The starting design is a 90-residue minibinder that rests its third and fourth helices against a helical face of the target, an ECF-subfamily RNA polymerase sigma-24 subunit from Cytophagales.

Target sequence: MQRDIDIWNAFRSGDKDAFATIYALYFDALYSYGKRFIADETRVEDAIQDLFINLWRSHANVSPVDNIKFYLFRSLRRDIYRITEKEKNFPKVELDAFLHEYDLPGEEHSIHDEEKELTQKLAAVLQNLPKRQLEAITLRYYENFSISEIAEIMDVSDKTVRNTLHNSLTLLRKNSRLFYTVFELALAFIWH

Starting design: MKLREALKELAEAIKSGKPFDDEALVRLLRRVLKALEEGDDEFVDFKDRRRVKRIIRRILRAYKKNRNRKPTKDALLMMLRYEMPKVLED

Predicted complex (target, then binder):
Amino acid sequence: MQRDIDIWNAFRSGDKDAFATIYALYFDALYSYGKRFIADETRVEDAIQDLFINLWRSHANVSPVDNIKFYLFRSLRRDIYRITEKEKNFPKVELDAFLHEYDLPGEEHSIHDEEKELTQKLAAVLQNLPKRQLEAITLRYYENFSISEIAEIMDVSDKTVRNTLHNSLTLLRKNSRLFYTVFELALAFIWH
Amino acid sequence: MKLREALKELAEAIKSGKPFDDEALVRLLRRVLKALEEGDDEFVDFKDRRRVKRIIRRILRAYKKNRNRKPTKDALLMMLRYEMPKVLED
């Protein structure tokens, strides 16, 4: 759609309404994404606020873009990386655990609860994925970014994104053919 | 009441978008925050009161970090229009 180009160029020219529109359009998606890295919701909001303060400060100097959502996600991811590295001063221990299968507790049965049970089971599996795998799946299937866009957001190679998605989907396919029915619902539950 | 008057001033600053020096905005935000913390004010319910306090504290933190930078005020006021519409519609 041409809308992103027009809104972005208006913002670059100092249009305050265009800036406010960009903020309103993307705040919720950025917030949901940021919560995956920073447990403190106040700090997520601060990061988004700082992103937009810096964006406004630099409006005359930013390049044209045709995908505002991609630009903002990439920008927030880089800011989050700085925040998490600066505060720890240590290498983060990466637990690349293979998740082979999970069994959900809960034994209440009713006919209309079967879909709810499957959604909860899949959401629990998704939440236990290694963080990099969950990030890649969410960017691909909930936010609808391309492989190359995800690679830029996550600062990894296209090959790494493809491998990460492959490994994640292999693990998730163990949950049967109902996977597609509840996959988007499970992502929405854990991402909002 | 003190809170109602402070919120009215804040709403006018947000709506106008006109120049408003940083010191005046900081003082206004502190008045609102103090009134919310002290007030047994029926005007704003508990959920909105907590949300408004959180937003004001976030903005005051941004001013502390970005002192002496005019574009910070403009960006913060534009973000406030999105985040506080219910409280400011009085």

Helix 3 points Arg54, Arg58, Arg61 and Lys65 toward the target's Glu45, Asp46, Gln49 and Asp50. Helix 4 lays Ala75, Leu76, Met78, Met79 and Tyr82 across a largely nonpolar patch that includes the target's Phe19, Tyr23, Phe27, Phe52, Ile53 and Trp56. All structures and binding outcomes here are computed, and none has been checked by experiment. Every mutation is in the binder, and each mutant is compared with the parent sequence, the best design up to that point.

## Tyrosine at 51

Arg51, in helix 3, has no steady contact with the target. What does R51Y do?

It is predicted to diminish binding sharply, and the mutant has no reliable docked pose. The starting contacts do not explain this.

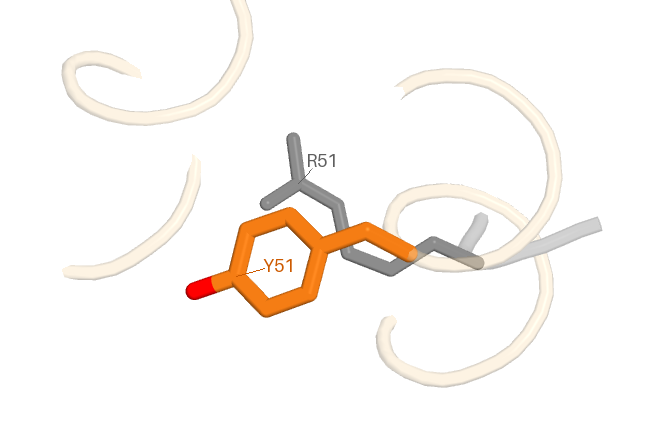
R51Y, with no target residue near enough to draw; close-ups show the old side chain in gray, the new one in orange and target residues in blue. Dashes in these pictures mark polar contacts in a single prediction; some don't hold up in repeat predictions, and the text doesn't count them.

## Glutamate at 78

Met78, in helix 4, lies against the target's Lys16, Phe19 and Trp56. How does M78E fare?

The mutant is predicted to bind far worse and cannot be placed with confidence. In this parent sequence, a charge beside two aromatic rings may be a poor substitute for methionine's nonpolar packing.

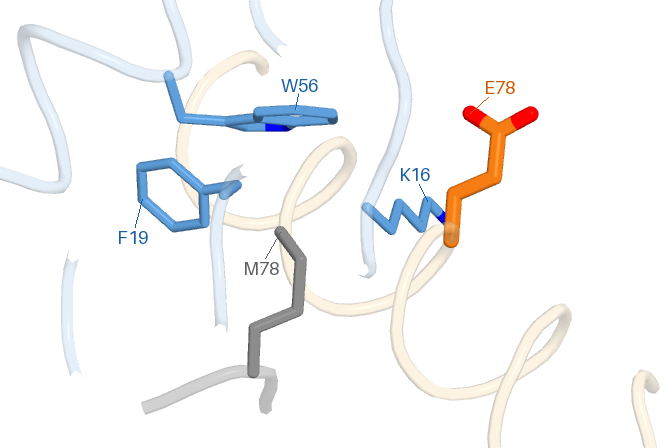
M78E on the earlier pose, with target Lys16, Phe19 and Trp56.

## Positions 79 and 81

In helix 4, Met79 packs against the target's Tyr23, Gln49 and Phe52, while Arg81 grazes its Asp17. What follows from M79T/R81M?

Predicted binding falls steeply, and no dependable pose emerges. Short, branched threonine probably cannot fill methionine's space, but neither mutation is tested alone.

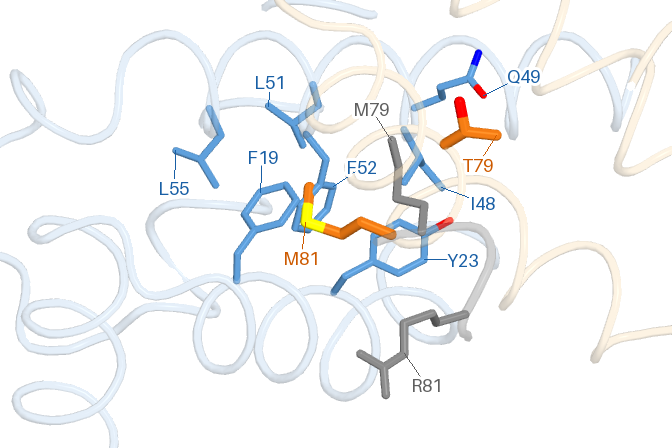
M79T/R81M on the earlier pose, with target residues including Phe19, Tyr23, Gln49 and Phe52.

## Arginine at 86

The binder's Lys86 sits in a loop, without lasting target contact. Does K86R matter?

It is predicted to diminish binding. Arg86 keeps the charge and likewise makes no stable contact, so the interface offers no clear cause.

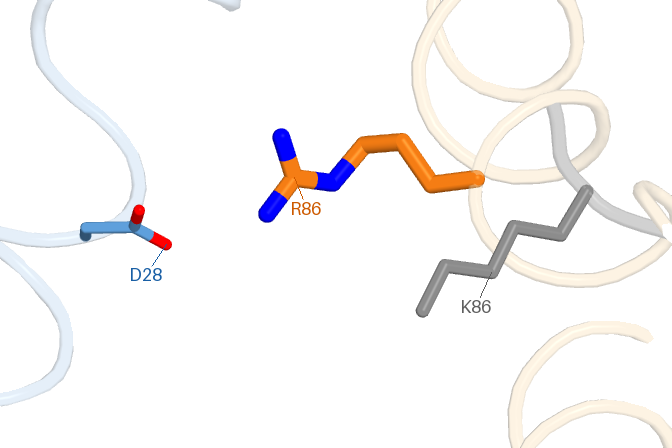
K86R, with the old binder laid onto the new pose, near target Asp28.

## Lysine at 59

Ile59, in helix 3, only brushes the target's Gln49. What is the effect of I59K?

This mutant is predicted to bind much worse, with no trustworthy pose. So faint a contact hardly accounts for that; the isoleucine may instead support the binder's own fold, where a charge would be costly.

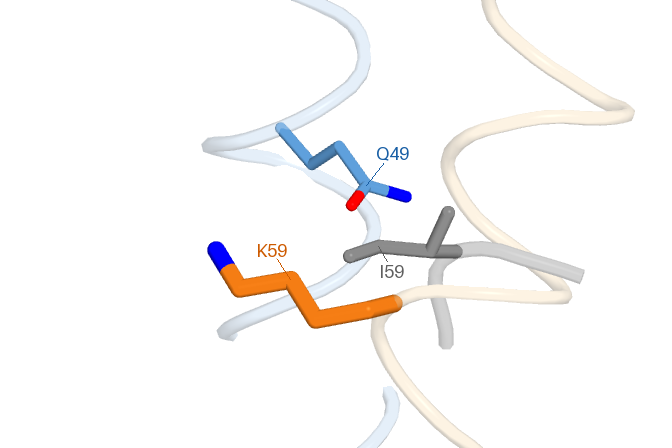
I59K on the earlier pose, with target Gln49.

## Positions 51 and 82

The binder's Tyr82 packs against the target's Tyr23, Ala24 and Phe27, while its Arg51 holds no steady contact. How does R51Y/Y82F compare?

Predicted binding drops heavily, and the docking is uncertain. R51Y does this by itself, so the result says little about removing the hydroxyl at 82.

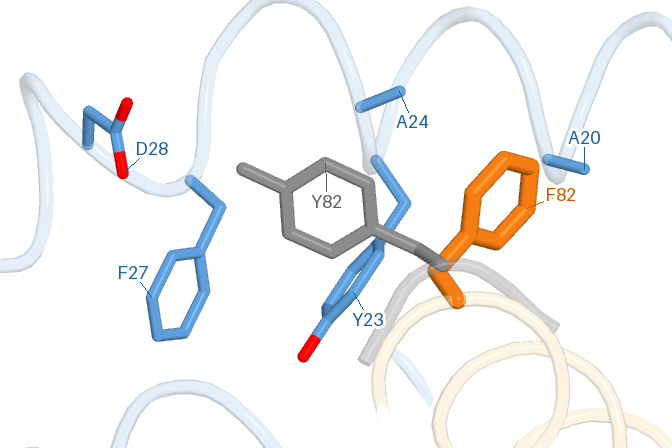
Y82F on the earlier pose, with target Ala20, Tyr23, Ala24, Phe27 and Asp28.

## Positions 55 and 74

Ile55, in helix 3, has no regular target contact. Asp74, in helix 4, forms a salt bridge with the target's Lys16 and leans on its Trp56. What happens with I55L/D74E?

The pair is predicted to bind worse. Leu55 still makes no steady contact, and Glu74 packs against and hydrogen bonds to Trp56 without the Lys16 bridge. The longer acid may fit less well, though this mutant cannot separate the two mutations.

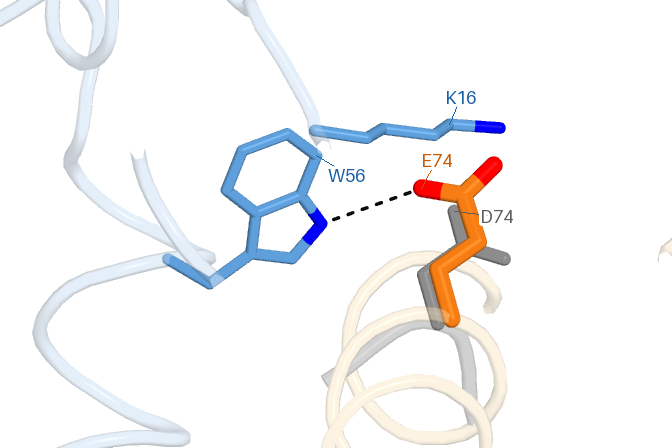
D74E in the double mutant, with target Lys16 and Trp56.

## Arginine at 82

The ring of the binder's Tyr82 meets the target's Tyr23, Ala24 and Phe27. Where does Y82R lead?

It is predicted to diminish binding greatly, leaving no credible pose. A flexible, charged side chain is probably a poor replacement for a ring on this aromatic surface.

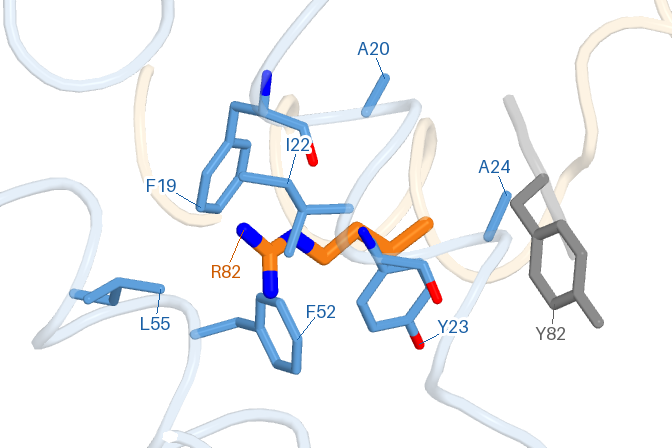
Y82R on the earlier pose, with target residues including Phe19, Tyr23 and Ala24.

## Isoleucine at 58

The binder's Arg58 lies along the target's Glu45, Asp46 and Gln49, and hydrogen bonds to Gln49. What does R58I do to binding?

A large loss is predicted, and the mutant finds no convincing placement. Isoleucine lacks arginine's reach, charge and side-chain hydrogen bond donors, all of which likely suit this acidic, polar stretch.

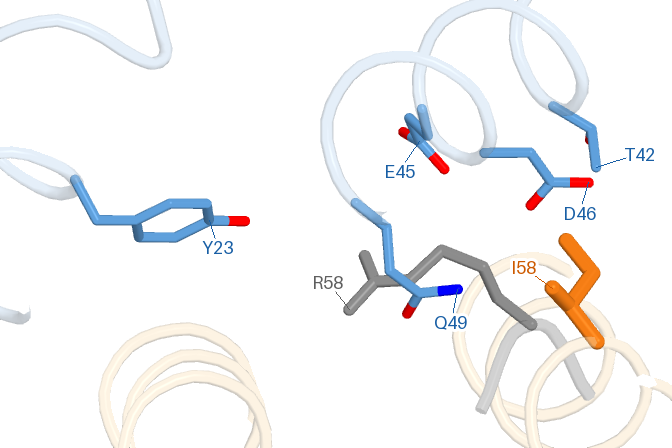
R58I on the earlier pose, with target residues including Glu45, Asp46 and Gln49.

## Glutamate at 54

The binder's Arg54 forms a salt bridge with the target's Glu45. How does R54E turn out?

It is predicted to bind far worse, with no reliable pose. Reversing the charge presumably turns attraction into repulsion.

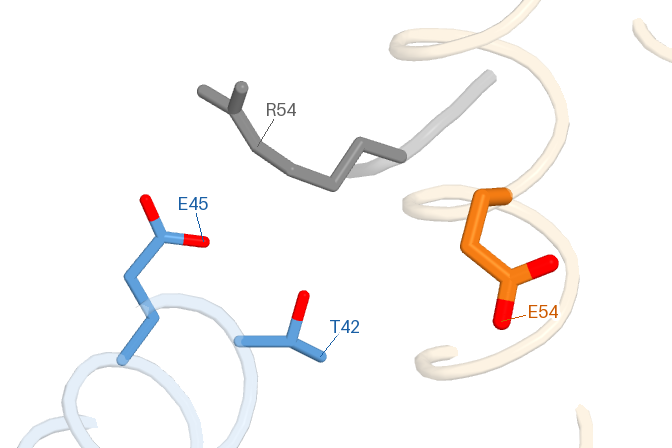
R54E on the earlier pose, with target Thr42 and Glu45.

## Leucine at 74

The binder's Asp74 touches both a charge and a ring, the target's Lys16 and Trp56. What comes of D74L?

The mutation is predicted to diminish binding severely, and the pose becomes uncertain. Leucine cannot pair with Lys16, and any packing it offers Trp56 apparently fails to compensate.

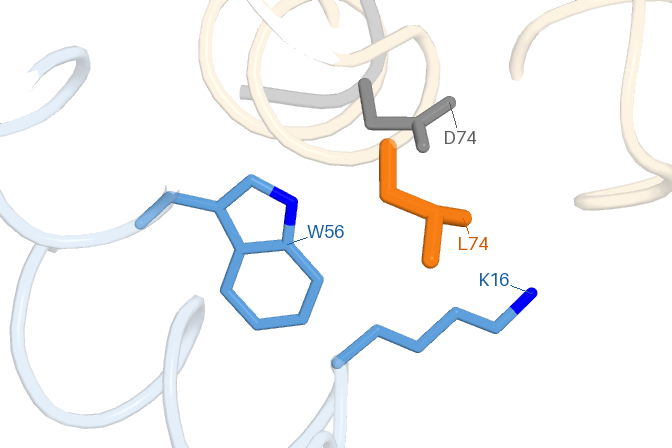
D74L, with target Lys16 and Trp56.

## Glutamate at 74

D74E alone lengthens the binder's Asp74, the partner of target Lys16 and Trp56, by one carbon. What is the result?

The mutant is predicted to bind worse, although Glu74 packs against both residues and keeps the salt bridge. Across the mutants at 74, charge seems to matter most, with aspartate's shorter reach giving the better fit.

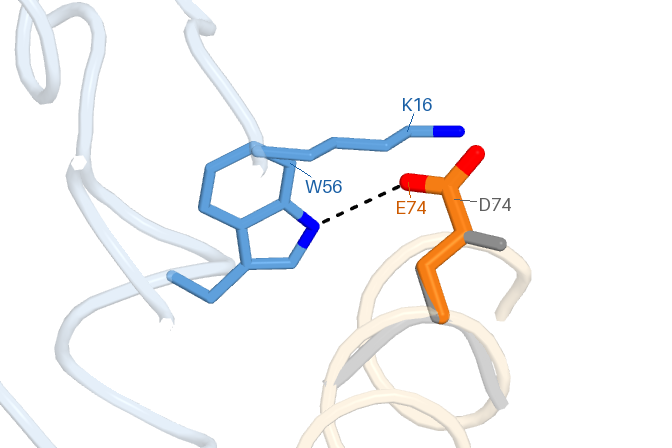
D74E alone, with target Lys16 and Trp56.

## Positions 71 and 78

Pro71, early in helix 4, rests on the target's Arg57, and the binder's Met78 on target Lys16, Phe19 and Trp56. How does P71L/M78E do?

Predicted binding is much poorer, without a dependable pose. M78E alone has that effect in this parent sequence, so the role of P71L stays unknown.

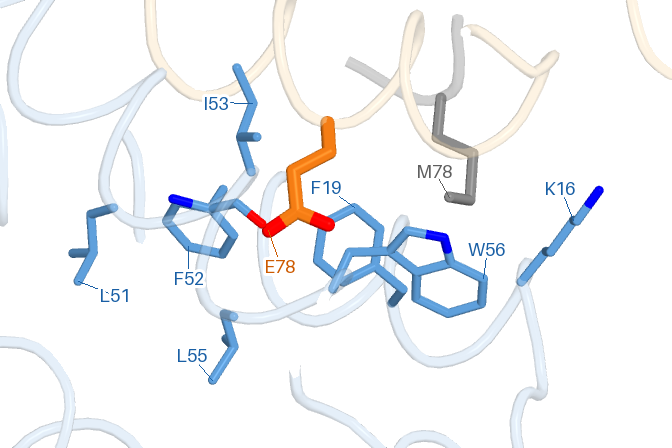
M78E from the double mutant on the earlier pose, with target residues including Lys16, Phe19 and Trp56.

## Serine at 65

Lys65, in helix 3, makes a salt bridge with the target's Asp50. What does K65S bring?

It is predicted to boost binding, and this mutant becomes the parent sequence. Ser65 has no steady target contact, but the interface shifts. The binder's Arg51 now packs against target Phe27 and Glu45, and its Asp48 comes near the like-charged Glu45. Its Arg61 loses the bridge to target Asp46, and its Arg58 loses packing on Glu45 and a backbone hydrogen bond to Gln49. Releasing the Lys65 bridge may let helix 3 settle into a better overall position.

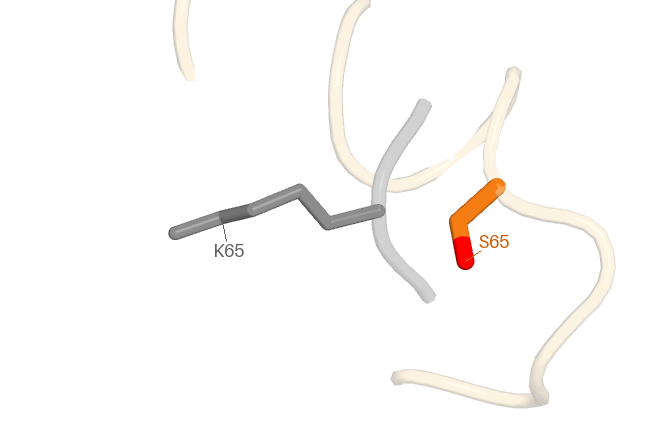
K65S, with the old binder laid onto the new pose and no target residue near enough to draw.

## Positions 73 and 83

In the new parent sequence, Lys73 of helix 4 has no stable target contact, and Glu83 only skims the target's Tyr23 and Phe27. What does K73V/E83H change?

The mutant is predicted to bind better, so both mutations join K65S in the parent sequence. His83 packs against both rings and hydrogen bonds to Tyr23, while Val73 makes no steady contact. Elsewhere, the binder's Arg51 gains a hydrogen bond to target Tyr31, Asn68 gains a backbone hydrogen bond to target Arg57, and Asp74 packs on target Lys16, though Met79 loses touch with target Ile53. A polar ring plausibly suits this aromatic edge, but E83H is not tested alone.

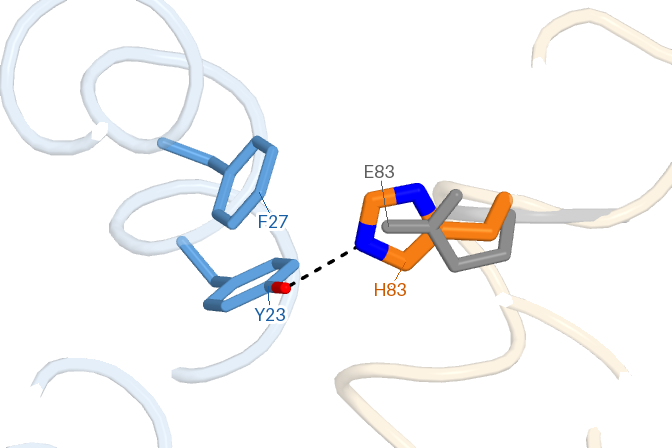
E83H, with target Tyr23 and Phe27.

## Positions 51 and 81

The binder's Arg51 now packs against target Phe27 and Glu45, hydrogen bonds to Tyr31 and forms a salt bridge with Glu45. Its Arg81 bridges to target Asp17. What about R51L/R81K?

Predicted binding is essentially unchanged, and the parent sequence stays. Leu51 keeps the packing without the polar bonds, and Lys81 barely reaches Asp17. The binder's Arg50 picks up a bridge to Glu45 while its Asp48 moves away from that acid, which may offset the losses.

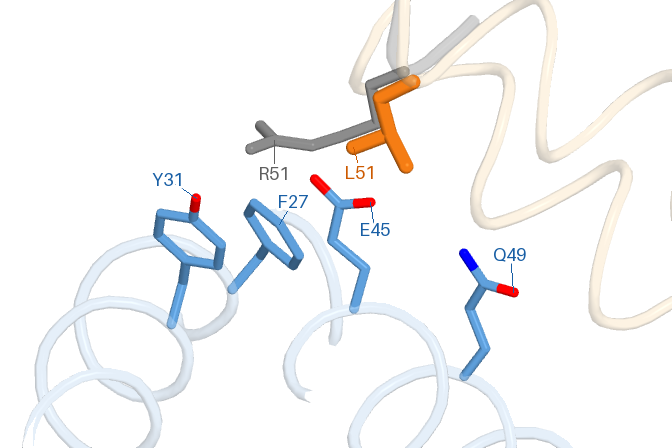
R51L, with target Phe27, Tyr31, Glu45 and Gln49.

## Positions 47 and 78

The binder's Lys47, in a loop, has no steady target contact, and its Met78 now packs against target Lys16, Phe19 and Ala20. How does K47Q/M78E fare?

It is predicted to bind about as well as the parent sequence, and is not kept. Gln47 grazes target Tyr31 and Glu41, and the binder's Asp48 leaves target Glu45. Glu78 still packs on Lys16 and Phe19, though near the like-charged Asp17. The contrast with the earlier M78E mutants suggests that context matters: position 78 no longer leans on Trp56, and the improved interface may absorb the change.

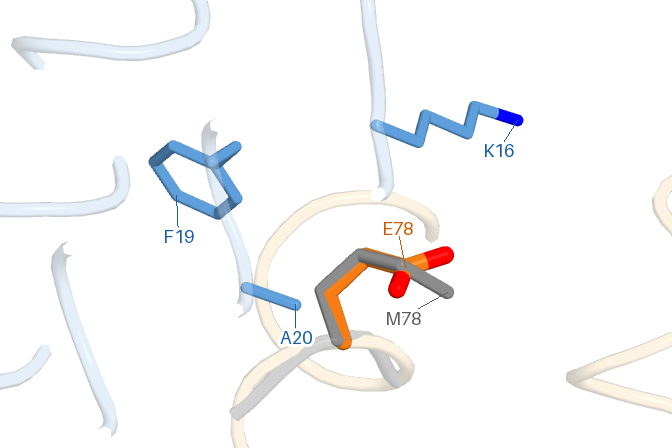
M78E in this double mutant, with target Lys16, Phe19 and Ala20.

## Glutamine at 47

What does K47Q do alone, replacing that loop lysine with no steady target contact?

Predicted binding holds level, and the parent sequence is retained. Gln47 hydrogen bonds to target Tyr31 and Glu41, the binder's Arg51 packs on Tyr31, and its Asp48 again leaves target Glu45. These exposed hydrogen bonds may do little more than replace bonds to water. The result also suggests that K47Q was not masking a large penalty from M78E.

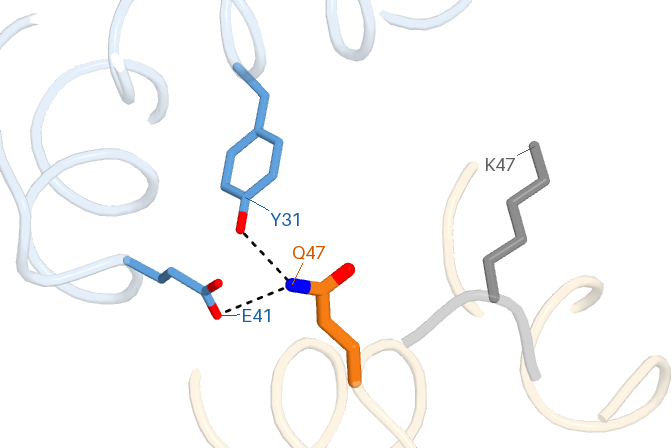
K47Q, with the old binder laid onto the new pose, and target Tyr31 and Glu41.

## What the target asks for

The best design overall is K65S/K73V/E83H. It has a confidently modelled interface and is predicted to bind far better than the starting design.

Final design: MKLREALKELAEAIKSGKPFDDEALVRLLRRVLKALEEGDDEFVDFKDRRRVKRIIRRILRAYKSNRNRKPTVDALLMMLRYHMPKVLED

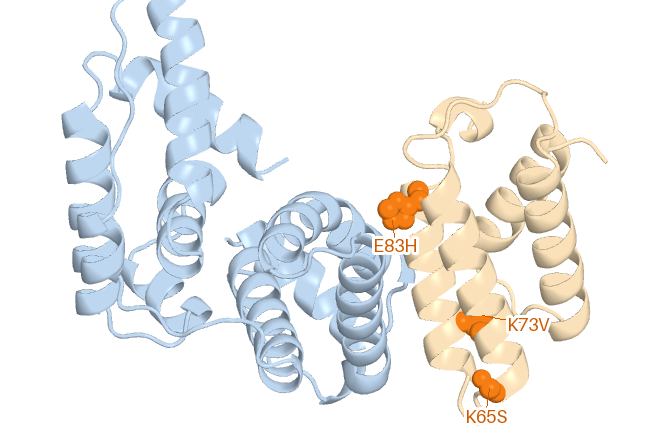
The whole final complex, with the target in pale blue, the binder in pale orange and the side chains that differ from the start as orange spheres.

On helix 3, the predictions favor long, positive side chains at 54 and 58. In the final model, Arg54 pairs with target Glu45 and Asp46, and Arg58 with Gln49 and Asp50. Not every salt bridge helps, since serine is preferred to lysine at 65.

On helix 4, they favor keeping nonpolar Ala75, Leu76 and Met79 against the patch around target Phe19, Tyr23, Phe52 and Ile53, although 75 and 76 are never varied and 79 changes only in a pair. Position 82 suits an aromatic ring, and 74 a short acid beside target Lys16. Histidine at 83, accompanied by Val73, fits the edge formed by target Tyr23 and Phe27. Methionine is the safer choice at 78, where glutamate is tolerated only in the improved design.

The predictions argue against an acid at 54, isoleucine at 58, a positive charge at 59 or 82, and leucine or glutamate at 74. They also disfavor Tyr51 and Arg86 in the starting design, so a position without steady target contact is not necessarily free to change.